# Changing a minibinder against a Shewanella polymer-forming cytoskeletal protein

A phenylalanine in a loop near the target's C-terminus stands out at this site, with side chains from two binder helices gathered around it. The target is a polymer-forming cytoskeletal protein from Shewanella, and its partner is a 72-residue minibinder. All structures and binding outcomes here are computed, not measured.

Target sequence: MFKRNKSTSELTYIAKSTCISGDTEFAGDALIGGQLKGQVISQGQITIEHEGTIQGQAQCYEMRIAGHFIGQLSCEKVIIMSTGTLEGEVASNQMEIHEGGQFIGMRIKETVNLLEGTQLFDDEKLKKLQELSAA

Starting binder: SFNFYEALEHFSPAEQARMREMFRLIMQLMVQPIRALRRHSSRRVRRRARRIRRWLQRVYRRLMRAARRAAQ

That phenylalanine, target Phe121, initially meets binder Gln32 and Ala36 in helix 2 and Val45, Arg48, Ala49 and Ile52 in helix 3. Just beyond it, a target helix presents Leu126, Leu129 and Leu132 to a largely nonpolar binder face that includes Met22, Leu25, Ile26, Leu29 and Trp55. Every change below is in the binder.

## Round 1: p.Leu29Phe

Against the target, the p.Leu29Phe variant is predicted to perform worse than the running best, here the starting design. In helix 2, Leu29 rests against target Lys125, Leu126 and Leu129. The phenylalanine gives up Leu129 and reaches target Thr118, Leu120 and Asp122, while the binder shifts and its Gln32 loses target Phe121 and Asp122. The ring may be too bulky for the original fit.

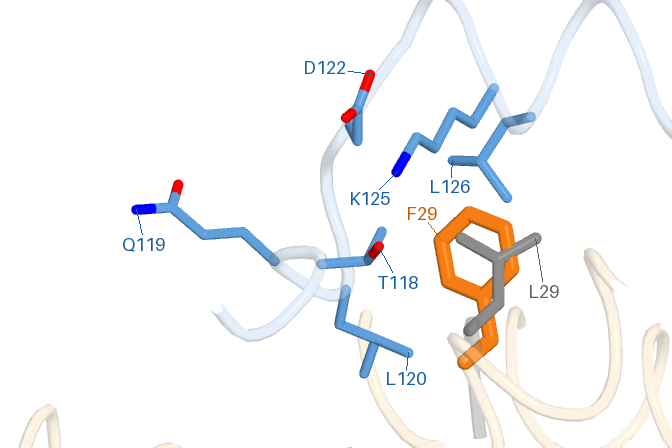
Close-up of p.Leu29Phe, with the old side chain gray, the new one orange and target residues, including Leu120, Lys125 and Leu126, blue. In every panel, a dashed line is a polar contact in that particular model; a bond that most other predictions lack is treated as absent in the text.

## Round 2: p.Arg48Gly

For the p.Arg48Gly variant, the modelled interface binds worse. Arg48 lies against target Phe121 and forms a salt bridge with target Asp123. Glycine can do neither and tends to destabilize helices. Either effect could matter, but the variant cannot be placed reliably.

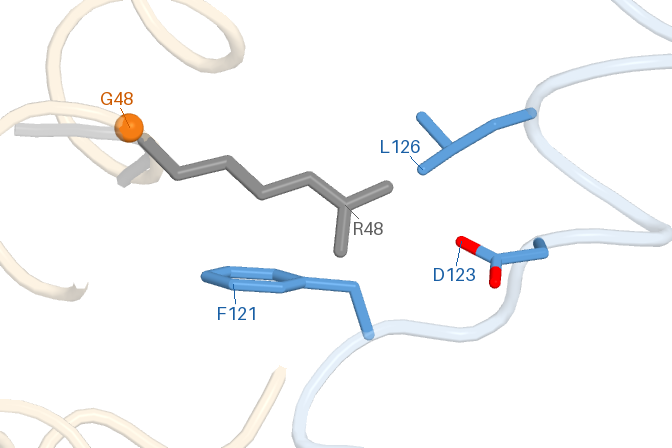
The p.Arg48Gly change, overlaid on the earlier pose beside target Phe121, Asp123 and Leu126.

## Round 3: p.Leu25Glu + p.Gln57His

With p.Leu25Glu + p.Gln57His present, the binder's hold is expected to loosen. Leu25 sits among target Lys125, Lys128 and Leu129, whereas binder Gln57 in helix 3 has no consistent partner. A charged group may suit this packing poorly despite the nearby lysines, but there is no dependable pose and the two changes are not separated.

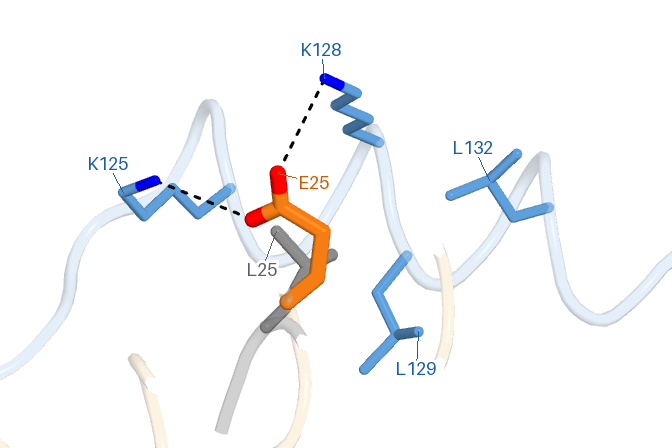
The p.Leu25Glu change with target Lys125, Lys128, Leu129 and Leu132.

## Round 4: p.Leu25Trp + p.Leu29Phe

In the p.Leu25Trp + p.Leu29Phe variant, the predicted interaction is greatly weakened. Both leucines face the target helix around Lys125 and Leu129, and where their aromatic replacements sit is uncertain. The result is worse than with p.Leu29Phe alone, suggesting that tryptophan adds crowding.

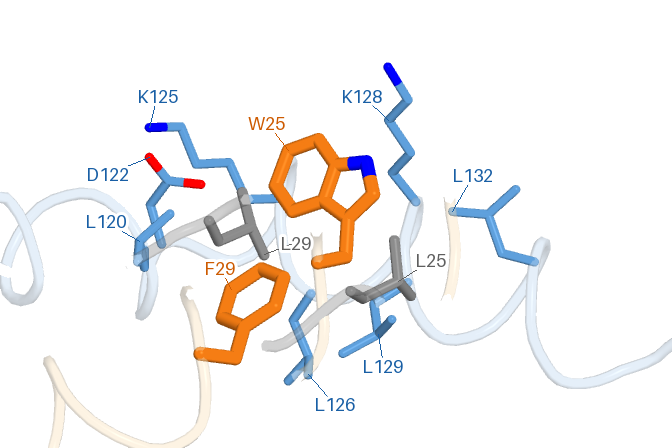
The p.Leu25Trp + p.Leu29Phe changes with target residues including Lys125, Leu126, Lys128 and Leu129.

## Round 5: p.Gln32Leu + p.Trp55Phe

For p.Gln32Leu + p.Trp55Phe, the computed result is a gain in binding over the running best. Leu32 gives up glutamine's hydrogen bond to the target Asp122 backbone, but still touches Phe121 and Asp122 and adds Leu120. In helix 3, Phe55 keeps tryptophan's contacts with target Leu126, Leu129 and Gln130. Elsewhere, binder Gln28 and Arg35 gain hydrogen bonds to the target's Asn113 backbone and Gln39 respectively, and binder Val31 meets target Gln57.

Leucine plausibly suits the hydrophobic loop, though neither change can take the credit alone. Both are carried forward.

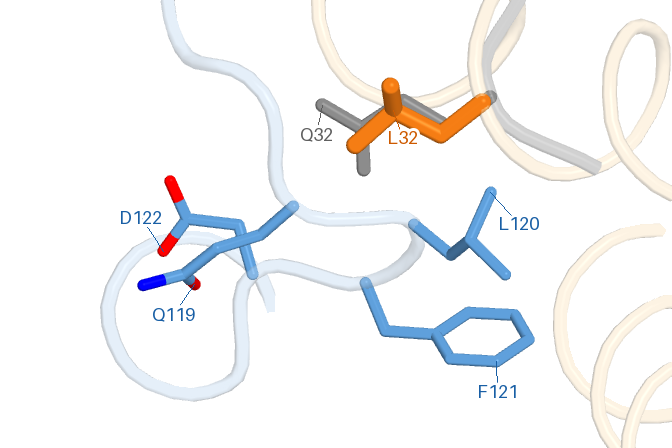
The p.Gln32Leu change with target Gln119, Leu120, Phe121 and Asp122.

## Round 6: p.Leu25Thr + p.Arg48Glu

The p.Leu25Thr + p.Arg48Glu variant is predicted to perform worse than the running best. The shorter Thr25 keeps target Lys125 and Leu129 but misses Lys128. Glu48 still touches target Phe121, but the salt bridge to Asp123 is gone and the two acids may repel. Binder Leu32 also loses Phe121. Either change could be responsible.

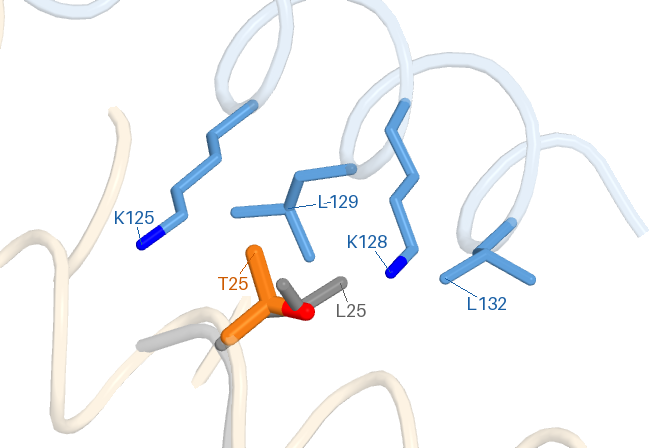
The p.Leu25Thr change beside target Lys125, Lys128, Leu129 and Leu132.

## Round 7: p.Arg18Leu + p.Phe23Arg

For the p.Arg18Leu + p.Phe23Arg variant, the modelled interface binds far worse. In helix 2, Arg18 hydrogen-bonds to the backbone of target Leu132, and Phe23 lies against target Glu89, Met106 and Ile108. Leucine's side chain cannot make that bond, and arginine puts a charge where a ring was packed. Without a trustworthy pose, both explanations remain inferences.

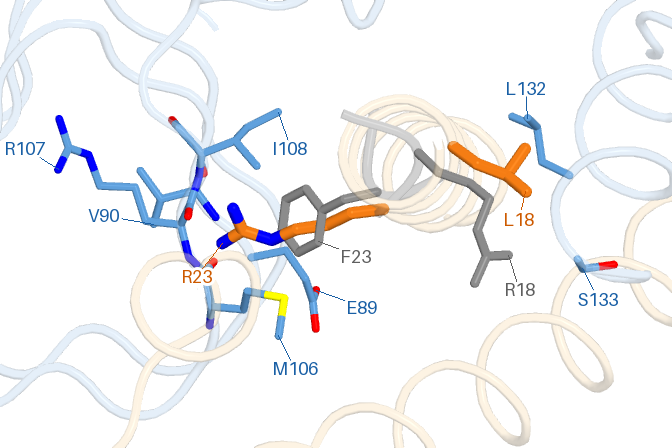
The p.Arg18Leu + p.Phe23Arg changes, overlaid on the earlier pose near target Glu89, Met106, Ile108 and Leu132.

## Round 8: p.Phe2Tyr + p.Gln28Arg

With p.Phe2Tyr + p.Gln28Arg, the binder's hold is expected to loosen sharply. Position 2, in the N-terminal loop, gains a contact with target Ile104. In helix 2, however, Gln28 touches target Val112 and Lys125 and bonds to the Asn113 backbone, whereas arginine only grazes Glu110 and Val112. Neighbouring contacts rearrange too. Position 28 seems the likelier cause, though it is not tested alone.

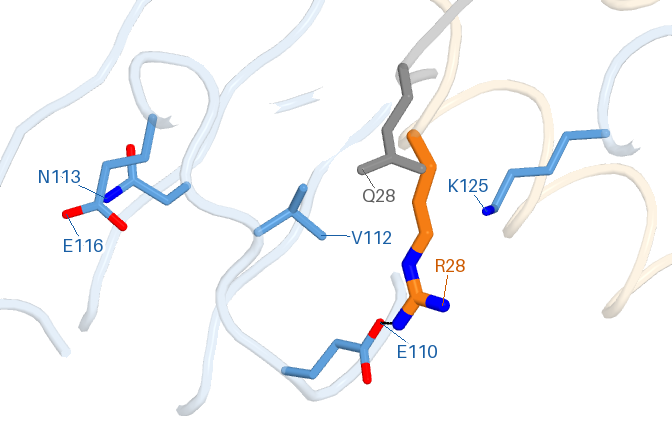
The p.Gln28Arg change with target Glu110, Val112, Asn113, Glu116 and Lys125.

## Round 9: p.Met30Gln

In the p.Met30Gln variant, the predicted interaction is much weaker. Met30 in helix 2 rests on target Gln72, which glutamine hardly reaches, and binder Gln28 loses its bond to target Asn113. The two side chains are similar in size, so methionine's nonpolar character probably matters, even against a polar partner.

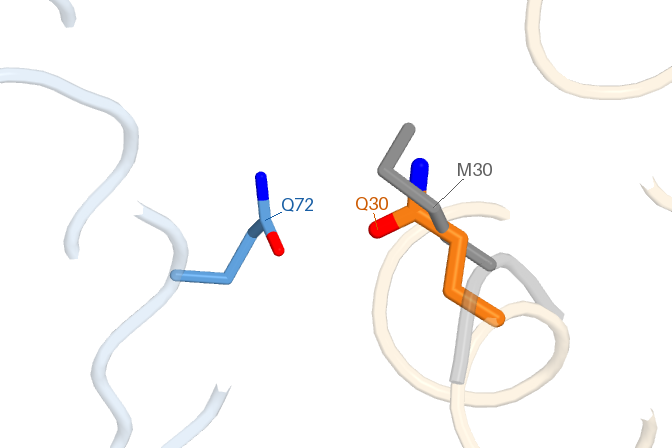
The p.Met30Gln change beside target Gln72.

## Round 10: p.Ser1Val + p.Arg39His

For p.Ser1Val + p.Arg39His, the computed result is a loss relative to the running best. The N-terminal Ser1 only brushes target Phe103 and Gly105, while Arg39, in the loop after helix 2, forms a salt bridge with target Asp23. Neither replacement keeps a steady contact. Histidine is shorter and mostly neutral, making the lost charge pair a plausible cause.

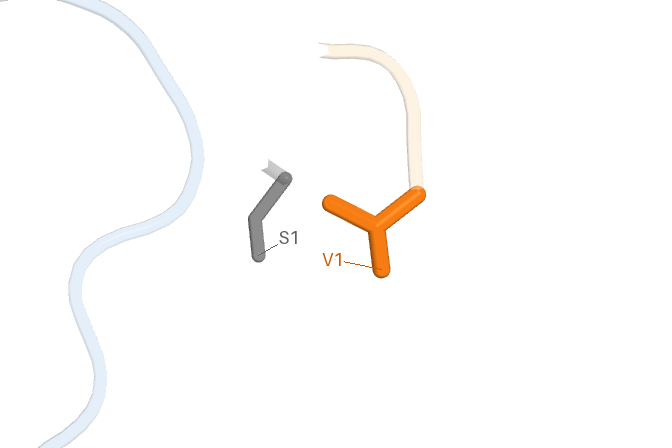
The p.Ser1Val change, with no target residue near enough to draw.

## Round 11: p.Met27Phe + p.Arg35Gln

Against the target, the p.Met27Phe + p.Arg35Gln variant is predicted to perform far worse than the running best. Both positions are in helix 2. Phe27 retains methionine's contacts with target Glu89, Val90 and Ala91, and trades Leu114 for Gln72 and Val112. Gln35 loses arginine's hydrogen bond to target Gln39, and binder Tyr60 comes off target Glu89. The rigid ring, the lost bond or both may be to blame.

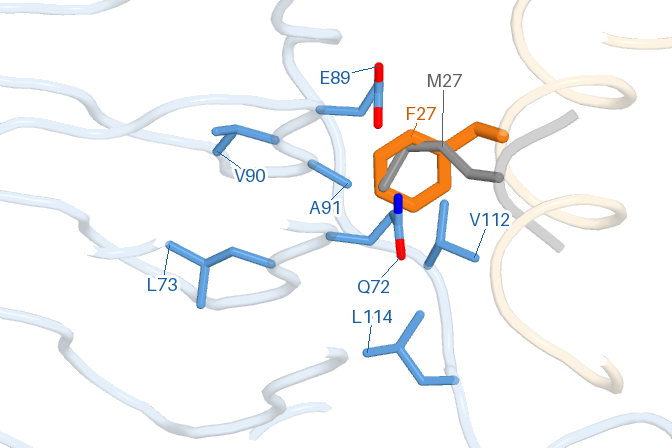
The p.Met27Phe change with target residues including Gln72, Glu89, Val90 and Ala91.

## Round 12: p.Arg24Ala

For the p.Arg24Ala variant, the modelled interface binds far better. Arg24 in helix 2 leans on target Val112, while alanine has no lasting contact. The binder shifts, bringing its Tyr5 onto target Glu89 and its Phe23 and Met27 onto target Gln72, at the cost of some contacts with target Met106, Val112 and Leu114.

The benefit therefore looks indirect: a small, helix-friendly residue may let helix 2 settle better against the target's strands. This change is carried forward.

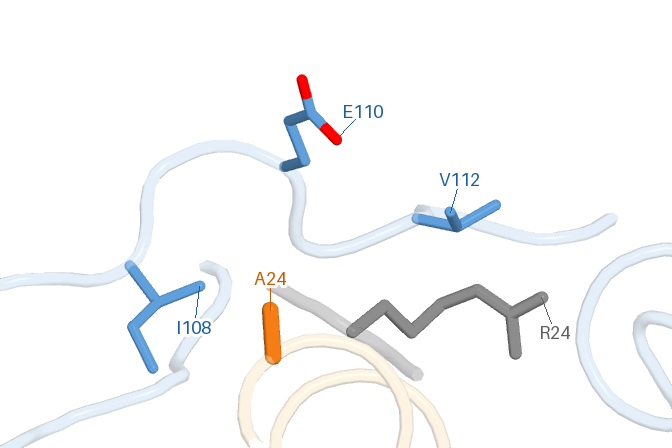
The p.Arg24Ala change with target Ile108, Glu110 and Val112.

## Round 13: p.His40Gln

With p.His40Gln present, the binder's hold is expected to loosen greatly. His40, in the loop between helices 2 and 3, only skims target Arg4. Glutamine finds no regular partner, and binder Ile34 loses target Cys60. These small differences do not explain so large a loss.

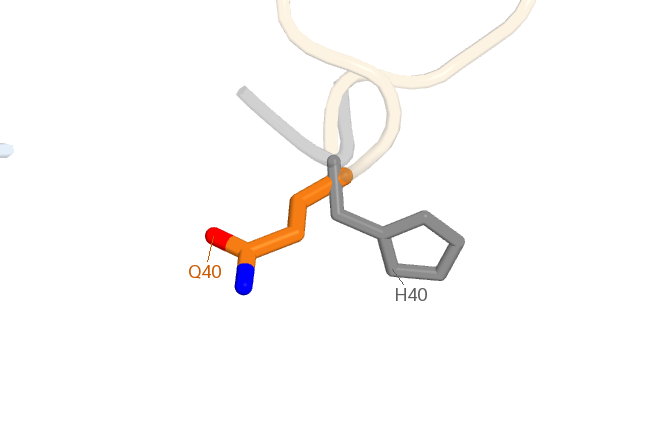
The p.His40Gln change, with no target residue close enough to show.

## Round 14: p.Tyr5Arg + p.Gln57Asn

In the p.Tyr5Arg + p.Gln57Asn variant, the predicted interaction is severely weakened. Tyr5 in helix 1 touches target Glu89 and Met106, but arginine keeps only Met106, despite its potential to pair with the acid. Binder Gln57 now rests on target Gln39, a contact asparagine loses. The binder moves, and its Met27 loses target Ser74, Glu89 and Val90. This round alone cannot divide the loss between the changes.

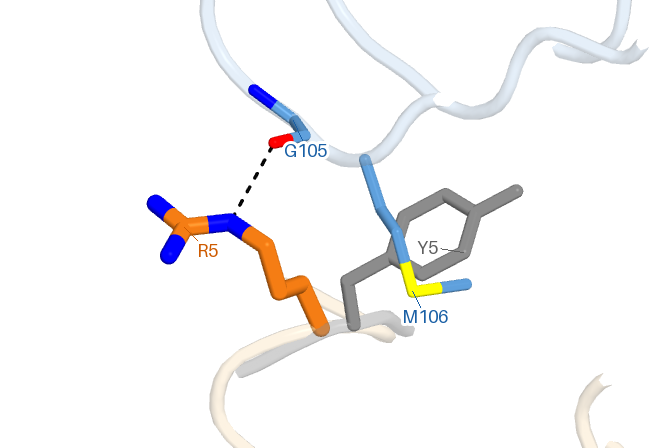
The p.Tyr5Arg change beside target Gly105 and Met106.

## Round 15: p.Gln57Asn

For p.Gln57Asn alone, the computed result is a large loss relative to the running best. One methylene shorter, the side chain leaves target Gln39 and only grazes the target's own Gln57. The binder shifts, losing the contacts of its Tyr5 with target Glu89 and Phe23 with target Gln72, plus the hydrogen bond from its Met27 backbone to target Ser74. Reach appears to matter here, and this change could account for round 14 without p.Tyr5Arg.

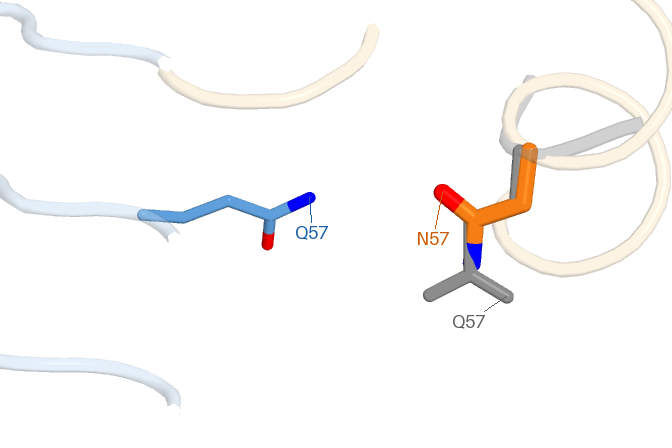
The binder's p.Gln57Asn change beside the target's Gln57.

## Round 16: p.Arg35Leu

The p.Arg35Leu variant is predicted to perform far worse than the running best. Arg35 now forms a salt bridge with target Glu76, whereas leucine meets target Leu115. The binder shifts and loses the same Tyr5, Phe23 and Met27 contacts as in round 15. A long, charged side chain may help position helix 2, which would also fit the loss with glutamine in round 11.

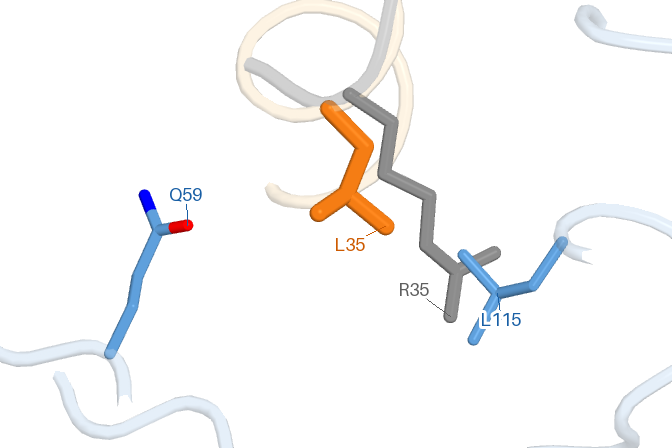
The p.Arg35Leu change with target Gln59 and Leu115.

## Round 17: p.Glu9Gln + p.Met30Gln

For the p.Glu9Gln + p.Met30Gln variant, the modelled interface binds far worse. Position 9 in helix 1 has no steady partner before or after. Met30 now lies against target Gln59 and Ser74, while glutamine merely brushes target Gln57 in a shifted pose. Since p.Met30Gln alone causes a large predicted loss in round 9, it is the likelier cause here.

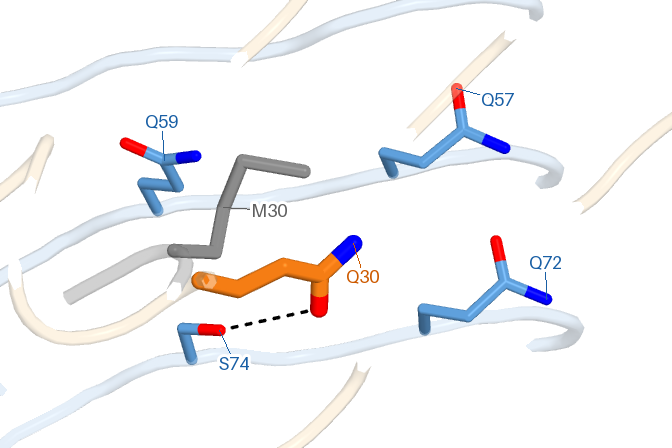
The p.Met30Gln change with target Gln57, Gln59, Gln72 and Ser74.

## What this target wants from a binder

The overall best is the round 12 design, p.Arg24Ala + p.Gln32Leu + p.Trp55Phe. It is predicted to bind far better than the start, with a confidently modelled interface.

Final binder: SFNFYEALEHFSPAEQARMREMFALIMQLMVLPIRALRRHSSRRVRRRARRIRRFLQRVYRRLMRAARRAAQ

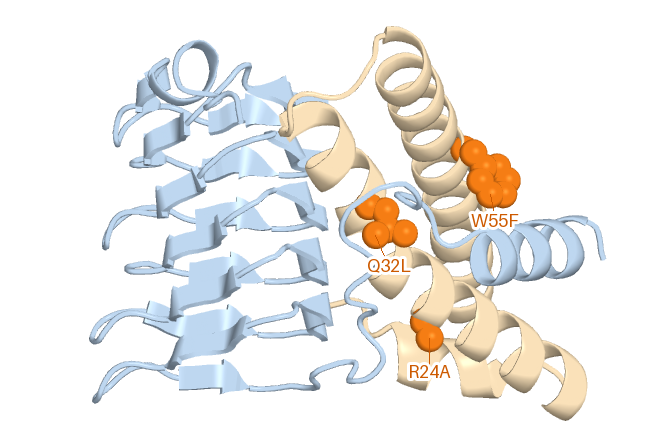
The whole final complex, with the target pale blue, the binder pale orange and the side chains that differ from the start as orange spheres.

The predictions favor moderately sized hydrophobic side chains against the target's C-terminal helix, notably binder Leu25 and Leu29. Around target Phe121, they favor Arg48, which also pairs with target Asp123, and Leu32, tested only together with Phe55 against the target helix.

Against the target's strands, the preferred design packs binder Phe23, Met27 and Met30, with a small alanine at position 24. Long polar side chains complete the fit: binder Arg35 reaches target Glu76, and binder Gln57 reaches target Gln39. The evidence is most direct at positions 24, 29, 30, 35, 48 and 57, each changed alone, and His40 is also preferred for unclear reasons.

The predictions argue against aromatic bulk at binder positions 25 and 29, glutamine in place of Met30, a shorter amide at 57, and removing the arginines that meet the target's acids.